# Mutating a minibinder against a Planctomycetota four-helix bundle

A tyrosine stands out on the helical face of this target, where it shares the surface with two phenylalanines, several aliphatic side chains and a mix of charged ones. The target is a four-helix bundle protein from a Planctomycetota bacterium, and the sequence used may be a single domain of it. The binder is a 63-residue minibinder made of two helices joined by a loop.

Target sequence: MLGIKAALAALGAGRGLDPCARGLGGAGKEHHMVRFEELQIWQRARVPARDIHALARGMRGDVELASQMRRAAISIVSNIAEGAERTSQADFRRFLVIARGSCGELRAQLFLSVDFGHLSADHFDRLYDESVQLGRMILDTALGR

Starting binder: MTEEEITEILKELYDEAYDRLEQVKERASIKNGPGKYTPEELEKLKAFSALIDFLEDRLLERQ

All structures here are computational predictions, and each outcome is calculated from the modelled interface, not measured. Every trial mutates the best design so far, called the parent, and is compared with it. Mutations are always in the binder.

## Trial 1: R62K

R62K exchanges one positive side chain for another at the end of helix 2. The starting design cannot be placed reliably on the target, so R62 has no known partner. The variant's predicted engagement with the target likely remains steady. Its placement is just as uncertain, and this conservative swap is not kept.

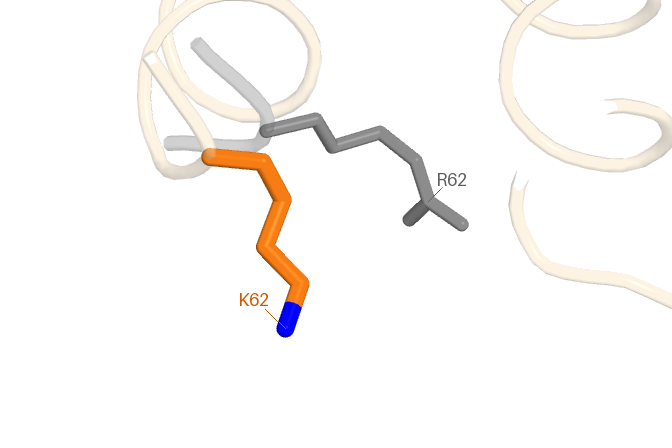
R62K has no target residue near enough to draw; in the close-ups, the old side chain is gray, the new one orange and target residues blue. Each close-up shows one of several predicted models, with close polar atoms joined by dashes; the discussion ignores those that don't recur across predictions.

## Trial 2: L45Y

L45Y puts a large aromatic ring with a hydroxyl in place of a helix 2 leucine whose contacts are undefined. If the binder takes on L45Y, its modelled engagement with the target will likely be impaired. No dependable complex shows why, though tyrosine may be too bulky or too polar here. L45 stays.

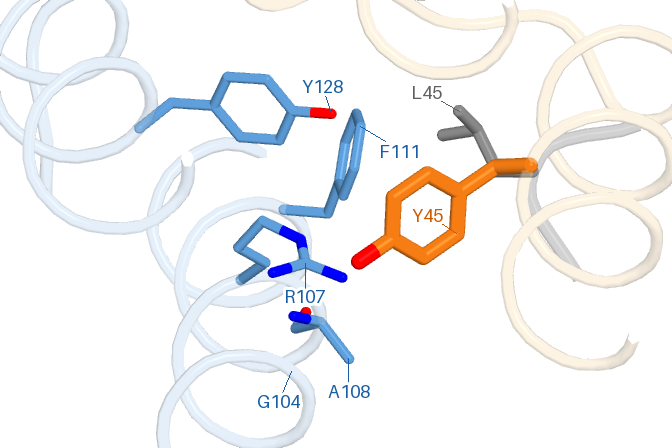
L45Y with target residues G104, R107, A108, F111 and Y128.

## Trial 3: E56Q

E56Q removes a negative charge from helix 2 while keeping nearly the same shape. What E56 touches in the parent is unknown. With the parent as the point of comparison, the predicted binding outcome is a wash. The variant has no settled position either, so this charge seems to matter little in the starting design. The mutation is dropped.

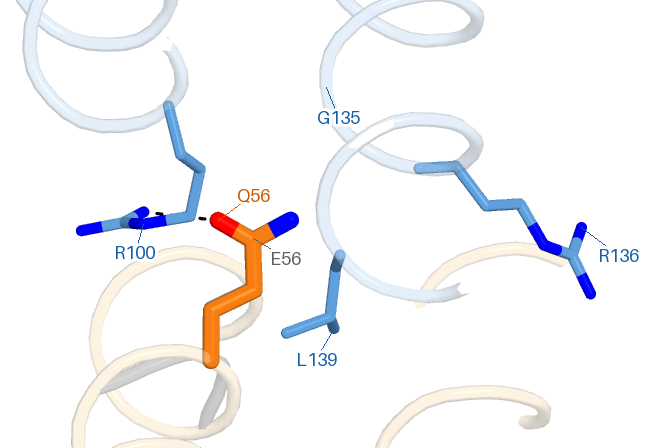
E56Q with target residues R100, G135, R136 and L139.

## Trial 4: E56R

E56R replaces the same glutamate, still without assigned contacts, with a long, positive side chain. Applied to the parent, it is predicted to disfavor binding. The docking remains unreliable, but since glutamine is tolerated, the added positive charge or bulk is a likelier cause than loss of the acid. The parent keeps E56.

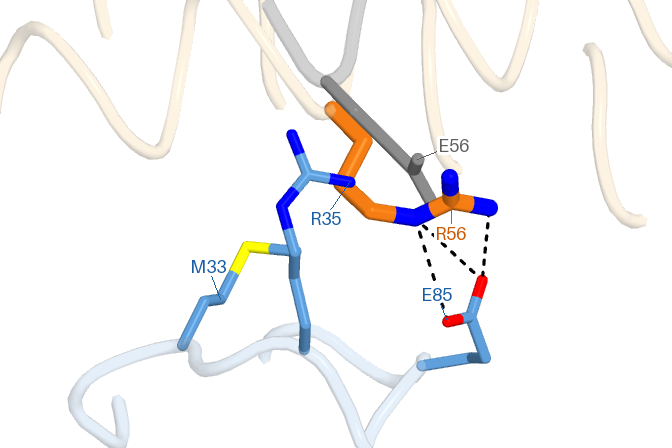
E56R with target residues M33, R35 and E85.

## Trial 5: K25N

K25N trades a long, positive side chain in helix 1 for a short, neutral amide. The lysine has no established partner at this stage. On this prediction, K25N would make binding weaker. There are no trustworthy contacts to explain the loss, which could reflect the missing charge, the shorter reach or asparagine's low helix propensity. K25 is retained.

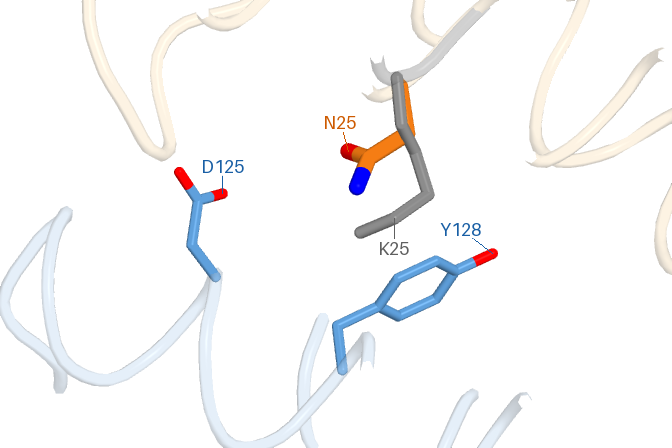
K25N with target residues D125 and Y128.

## Trial 6: P34I

P34I replaces a loop proline, whose contacts are unresolved, with a branched hydrophobic residue. Computed against the parent, the outcome is flat for binding. Lifting proline's backbone restraint still leaves the binder without a clear site, and the mutation is set aside.

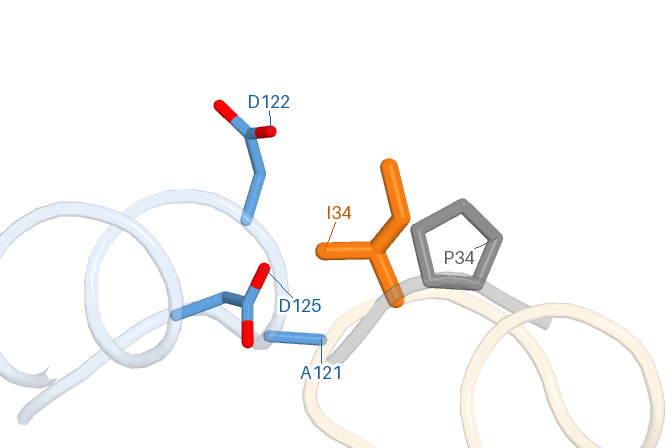
P34I with target residues A121, D122 and D125.

## Trial 7: E3H

E3H swaps an acid near the start of helix 1 for a mostly neutral ring. No target partner can be assigned to E3. In the model, the variant's engagement with the target likely holds steady. Its orientation on the target remains in doubt, and the parent is unchanged.

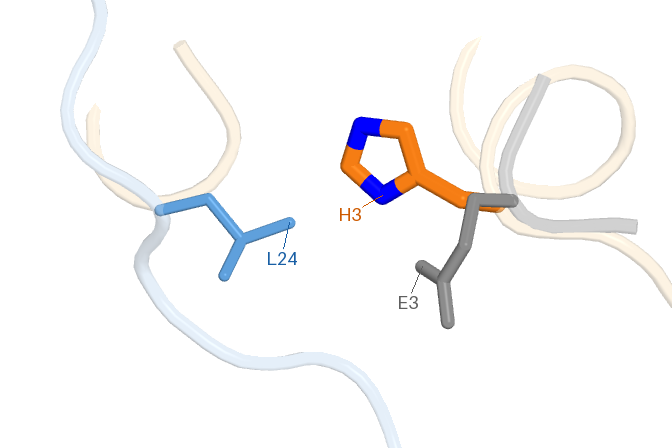
E3H with target residue L24.

## Trial 8: L59V

L59V shortens a hydrophobic side chain late in helix 2, where the parent's contacts are also unknown. If the binder takes on L59V, its predicted engagement will likely be preserved. With neither design securely docked, this says little about what the position needs in a formed interface. L59 stays.

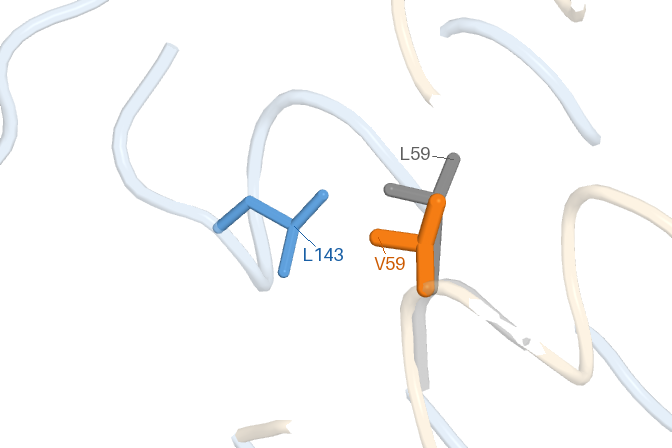
L59V with target residue L143.

## Trial 9: E3K/D57I/R58K

E3K reverses a charge in helix 1, while in helix 2 D57I turns an acid into a hydrophobic residue and R58K exchanges one base for another. None of the old residues has defined contacts. Relative to the parent, the computed binding outcome is a wash. The variant is more positive but still has no convincing placement, and the individual effects cannot be separated. None is carried forward.

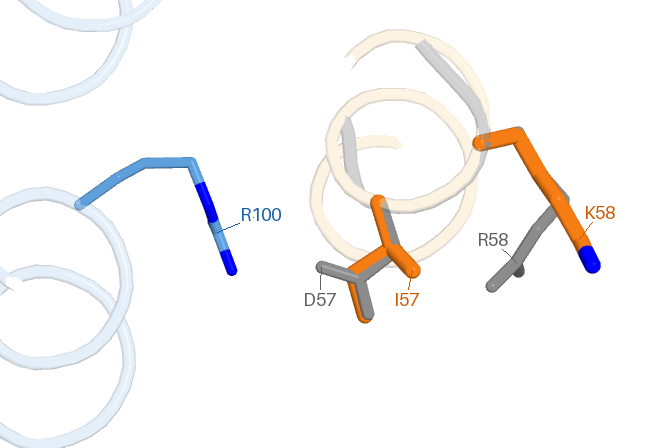
D57I and R58K with target residue R100.

## Trial 10: E56P

E56P puts proline into helix 2 in place of the glutamate, whose partners remain unresolved. Applied to the parent, it is predicted to be binding-neutral. Proline usually disrupts a helix, but a design with no stable place on the target may have little to lose. As with E56Q, an uncharged replacement has no evident cost. It is not adopted.

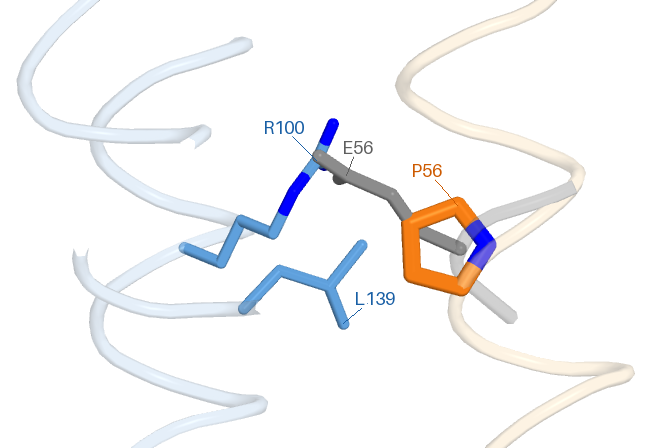
E56P with target residues R100 and L139.

## Trial 11: Y18F/D57K/Q63L

Y18F removes a hydroxyl in helix 1, D57K reverses a charge in helix 2, and Q63L makes the C-terminal residue hydrophobic. The parent offers no reliable contacts for any of them. On this prediction, the combination would make binding stronger.

The binder now takes a well-defined position. Its F18 rests against target V132 and R136, its L63 lies against target A142 and L143, and its K57 only grazes target R100. Leucine may help by covering a nonpolar patch that suits glutamine poorly, but this trial isolates no single mutation. All three pass into the new parent.

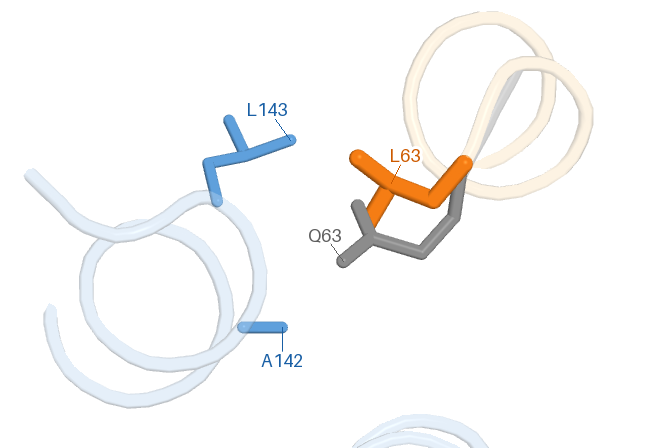
Q63L with target residues A142 and L143.

## Trial 12: F18Y

F18Y restores the hydroxyl to the helix 1 ring that lies against target V132 and R136. The variant's computed engagement with the target likely stays about the same.

Y18 meets the same residues, so the ring appears to supply the packing with or without its hydroxyl. This suggests that the previous gain comes from D57K, Q63L or both. The parent keeps F18.

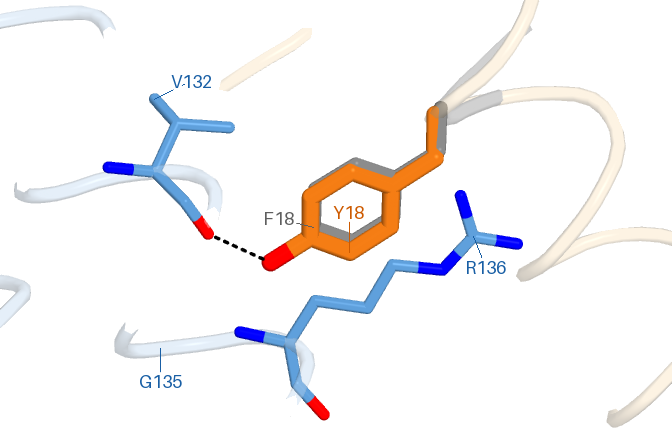
F18Y with target residues V132, G135 and R136.

## Trial 13: Y37H

Y37H puts a smaller, more polar ring in the binder's loop. In the parent, Y37 sits against target F124 and D125 and hydrogen-bonds to D125. If the binder takes on Y37H, its predicted engagement will likely be impaired.

The variant can no longer be placed with confidence. Histidine probably cannot match tyrosine's reach and nonpolar surface, which would loosen the loop's hold on this end of the site. Y37 is retained.

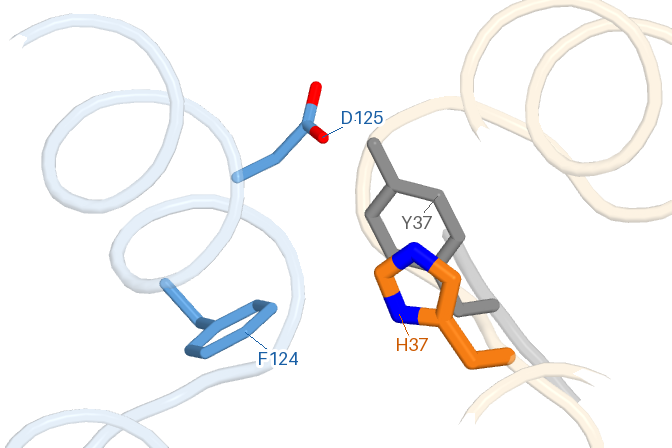
Y37H with target residues F124 and D125.

## Trial 14: S49D

S49D introduces a negative charge in the middle of helix 2, where the serine hydrogen-bonds to target R107. Compared with the parent, the predicted binding outcome is a large gain.

D49 forms a salt bridge with target R107, hydrogen-bonds to target Y128, and fits against both of them and F111. Elsewhere, binder L45 gains contact with target F124, while binder D53 gives up its own salt bridge to R107. The likely reason for the gain is that one short carboxylate satisfies both the arginine's charge and the tyrosine's hydroxyl, perhaps seating helix 2 more snugly on the aromatic patch. S49D joins the parent.

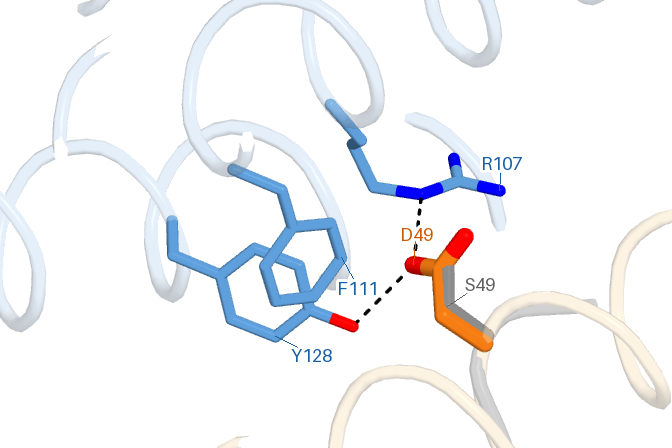
S49D with target residues R107, F111 and Y128.

## Trial 15: K11E

K11E reverses a charge in helix 1, where the lysine only brushes target L143 and R145. Applied to the parent, the mutation is predicted to favor binding.

E11 makes a salt bridge with target R145, at the target's C-terminus. Replacing a like-charge neighbor with an opposite charge plausibly turns a marginal contact into a useful one. K11E is carried forward.

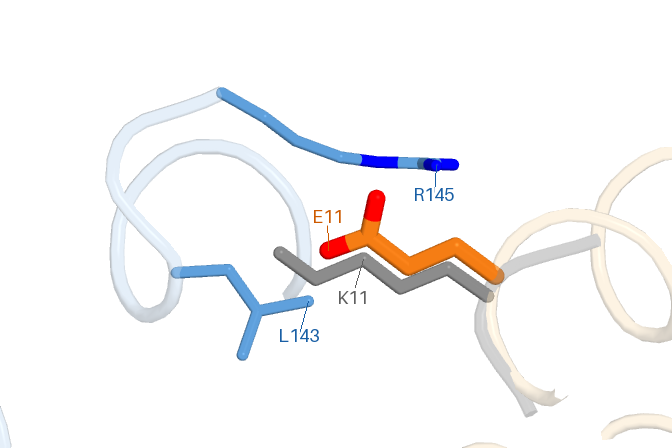
K11E with target residues L143 and R145.

## Trial 16: P39A/L45M/K46A

These mutations all fall in helix 2. P39A replaces a proline with no consistent target contact. L45M puts a more flexible chain where leucine meets target F111, F124 and Y128. K46A truncates a lysine that lies against target F111 and forms a salt bridge with D115. The combination is predicted to disfavor binding strongly.

A39 still has no lasting partner, and M45 reaches the same aromatic residues as leucine. A46 touches F111 but cannot pair with D115. Farther away, binder E11 loses its salt bridge to target R145, and binder F18 loses contact with target Q133. The missing lysine charge is a plausible cause, but methionine's fit or a backbone change at position 39 could also contribute. The parent stands.

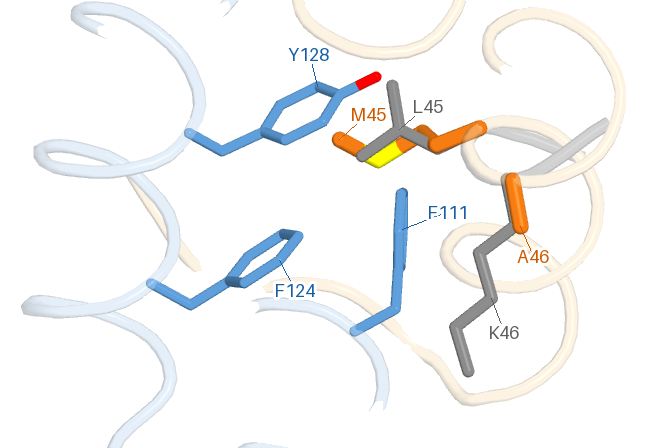
L45M and K46A with target residues F111, F124 and Y128.

## Trial 17: F18Y/L21V/L45V

F18Y adds a hydroxyl to the ring that contacts target V132, Q133 and R136. L21V shortens a helix 1 leucine resting on target Y128 and V132, and L45V shortens the helix 2 leucine on target F111, F124 and Y128. On this prediction, the set would make binding much weaker.

Y18 stays against V132 and R136 and hydrogen-bonds to the V132 backbone. V21 hardly reaches Y128, and V45 no longer meets F124. The binder also loses the salt bridge from E11 to target R145, the hydrogen bond from E22 to target Q133 and the packing of K25 on target D129. A new backbone hydrogen bond from binder G35 to target D122 and a salt bridge from binder E56 to target R107 do not compensate.

Because F18Y alone is neutral in an earlier parent, the valines are the likelier cause, although their shares are unknown. Valine has less reach than leucine and is less suited to helices. None of these mutations is kept.

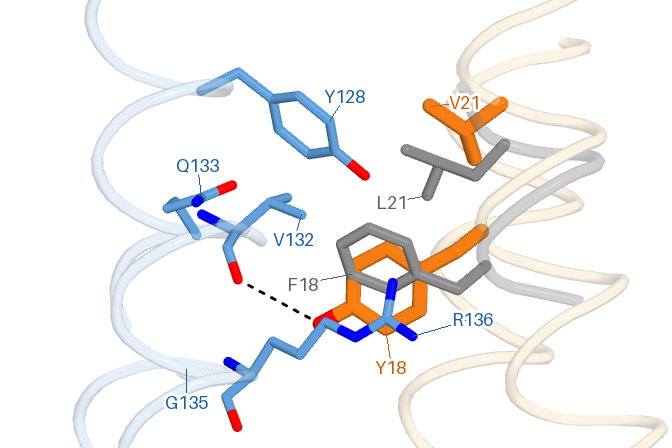
F18Y and L21V with target residues Y128, V132, Q133, G135 and R136.

## Trial 18: E56K

E56K reverses the charge of a helix 2 glutamate that now lies against target R100 and L139 and forms a salt bridge with R100. Computed against the parent, the outcome is strongly negative for binding.

The variant loses its defined position on the target. Lysine would both remove the salt bridge and bring a positive charge up to R100. Repulsion fits the earlier trials here, in which arginine is harmful while glutamine and proline are neutral. Those trials use a poorly docked parent, so they do not show that the acid is dispensable now. E56 stays.

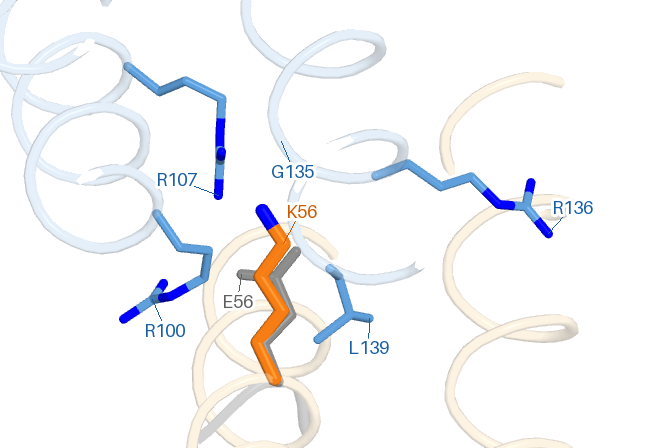
E56K with target residues R100, R107, G135, R136 and L139.

## The resulting design: K11E/Y18F/S49D/D57K/Q63L

The best design overall is the one made in trial 15. It is predicted to bind far better than the starting design, and its interface is modelled with confidence.

Final binder: MTEEEITEILEELYDEAFDRLEQVKERASIKNGPGKYTPEELEKLKAFDALIDFLEKRLLERL

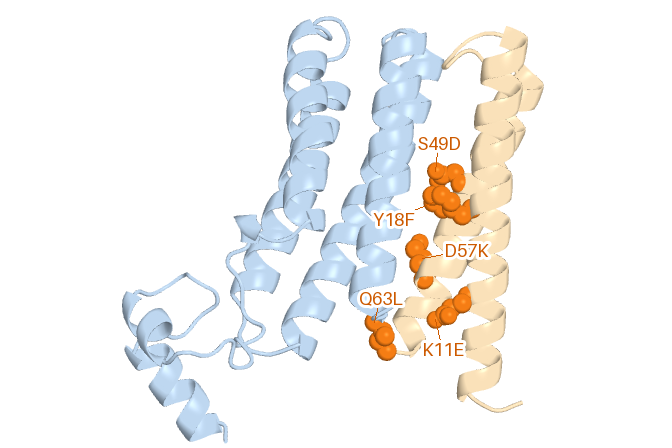
The whole final complex, with the target pale blue, the binder pale orange and the side chains that differ from the start as orange spheres.

## What this target wants from a binder

The predictions favor hydrophobic cover for the target's F111, F124, Y128 and V132. Binder leucines 21, 42 and 45 provide much of it, with Y37 reaching in from the loop. Position 18 accepts phenylalanine or tyrosine. Binder Y14, L59, L60 and L63 extend the packing over target V97, L139, A142 and L143, though their separate contributions to this interface are untested.

Around that surface, the predictions favor acids facing the target's arginines. The best-supported are binder D49, which engages R107 and Y128, and binder E11, which pairs with R145. In the final model, binder D53 and E56 also pair with target R100, and binder D15 with target R136 and R145. Where the target is acidic, lysines fit: binder K25 pairs with D129 and binder K46 with D115. The match is imperfect, since binder E22 sits near target D129 and binder K57 near target R100.

The predictions argue against a positive residue at binder position 56, histidine at 37 and, on evidence from the starting design, tyrosine at 45 or asparagine at 25. Shortening L21, L45 or K46 also looks risky, although those changes appear only alongside other mutations.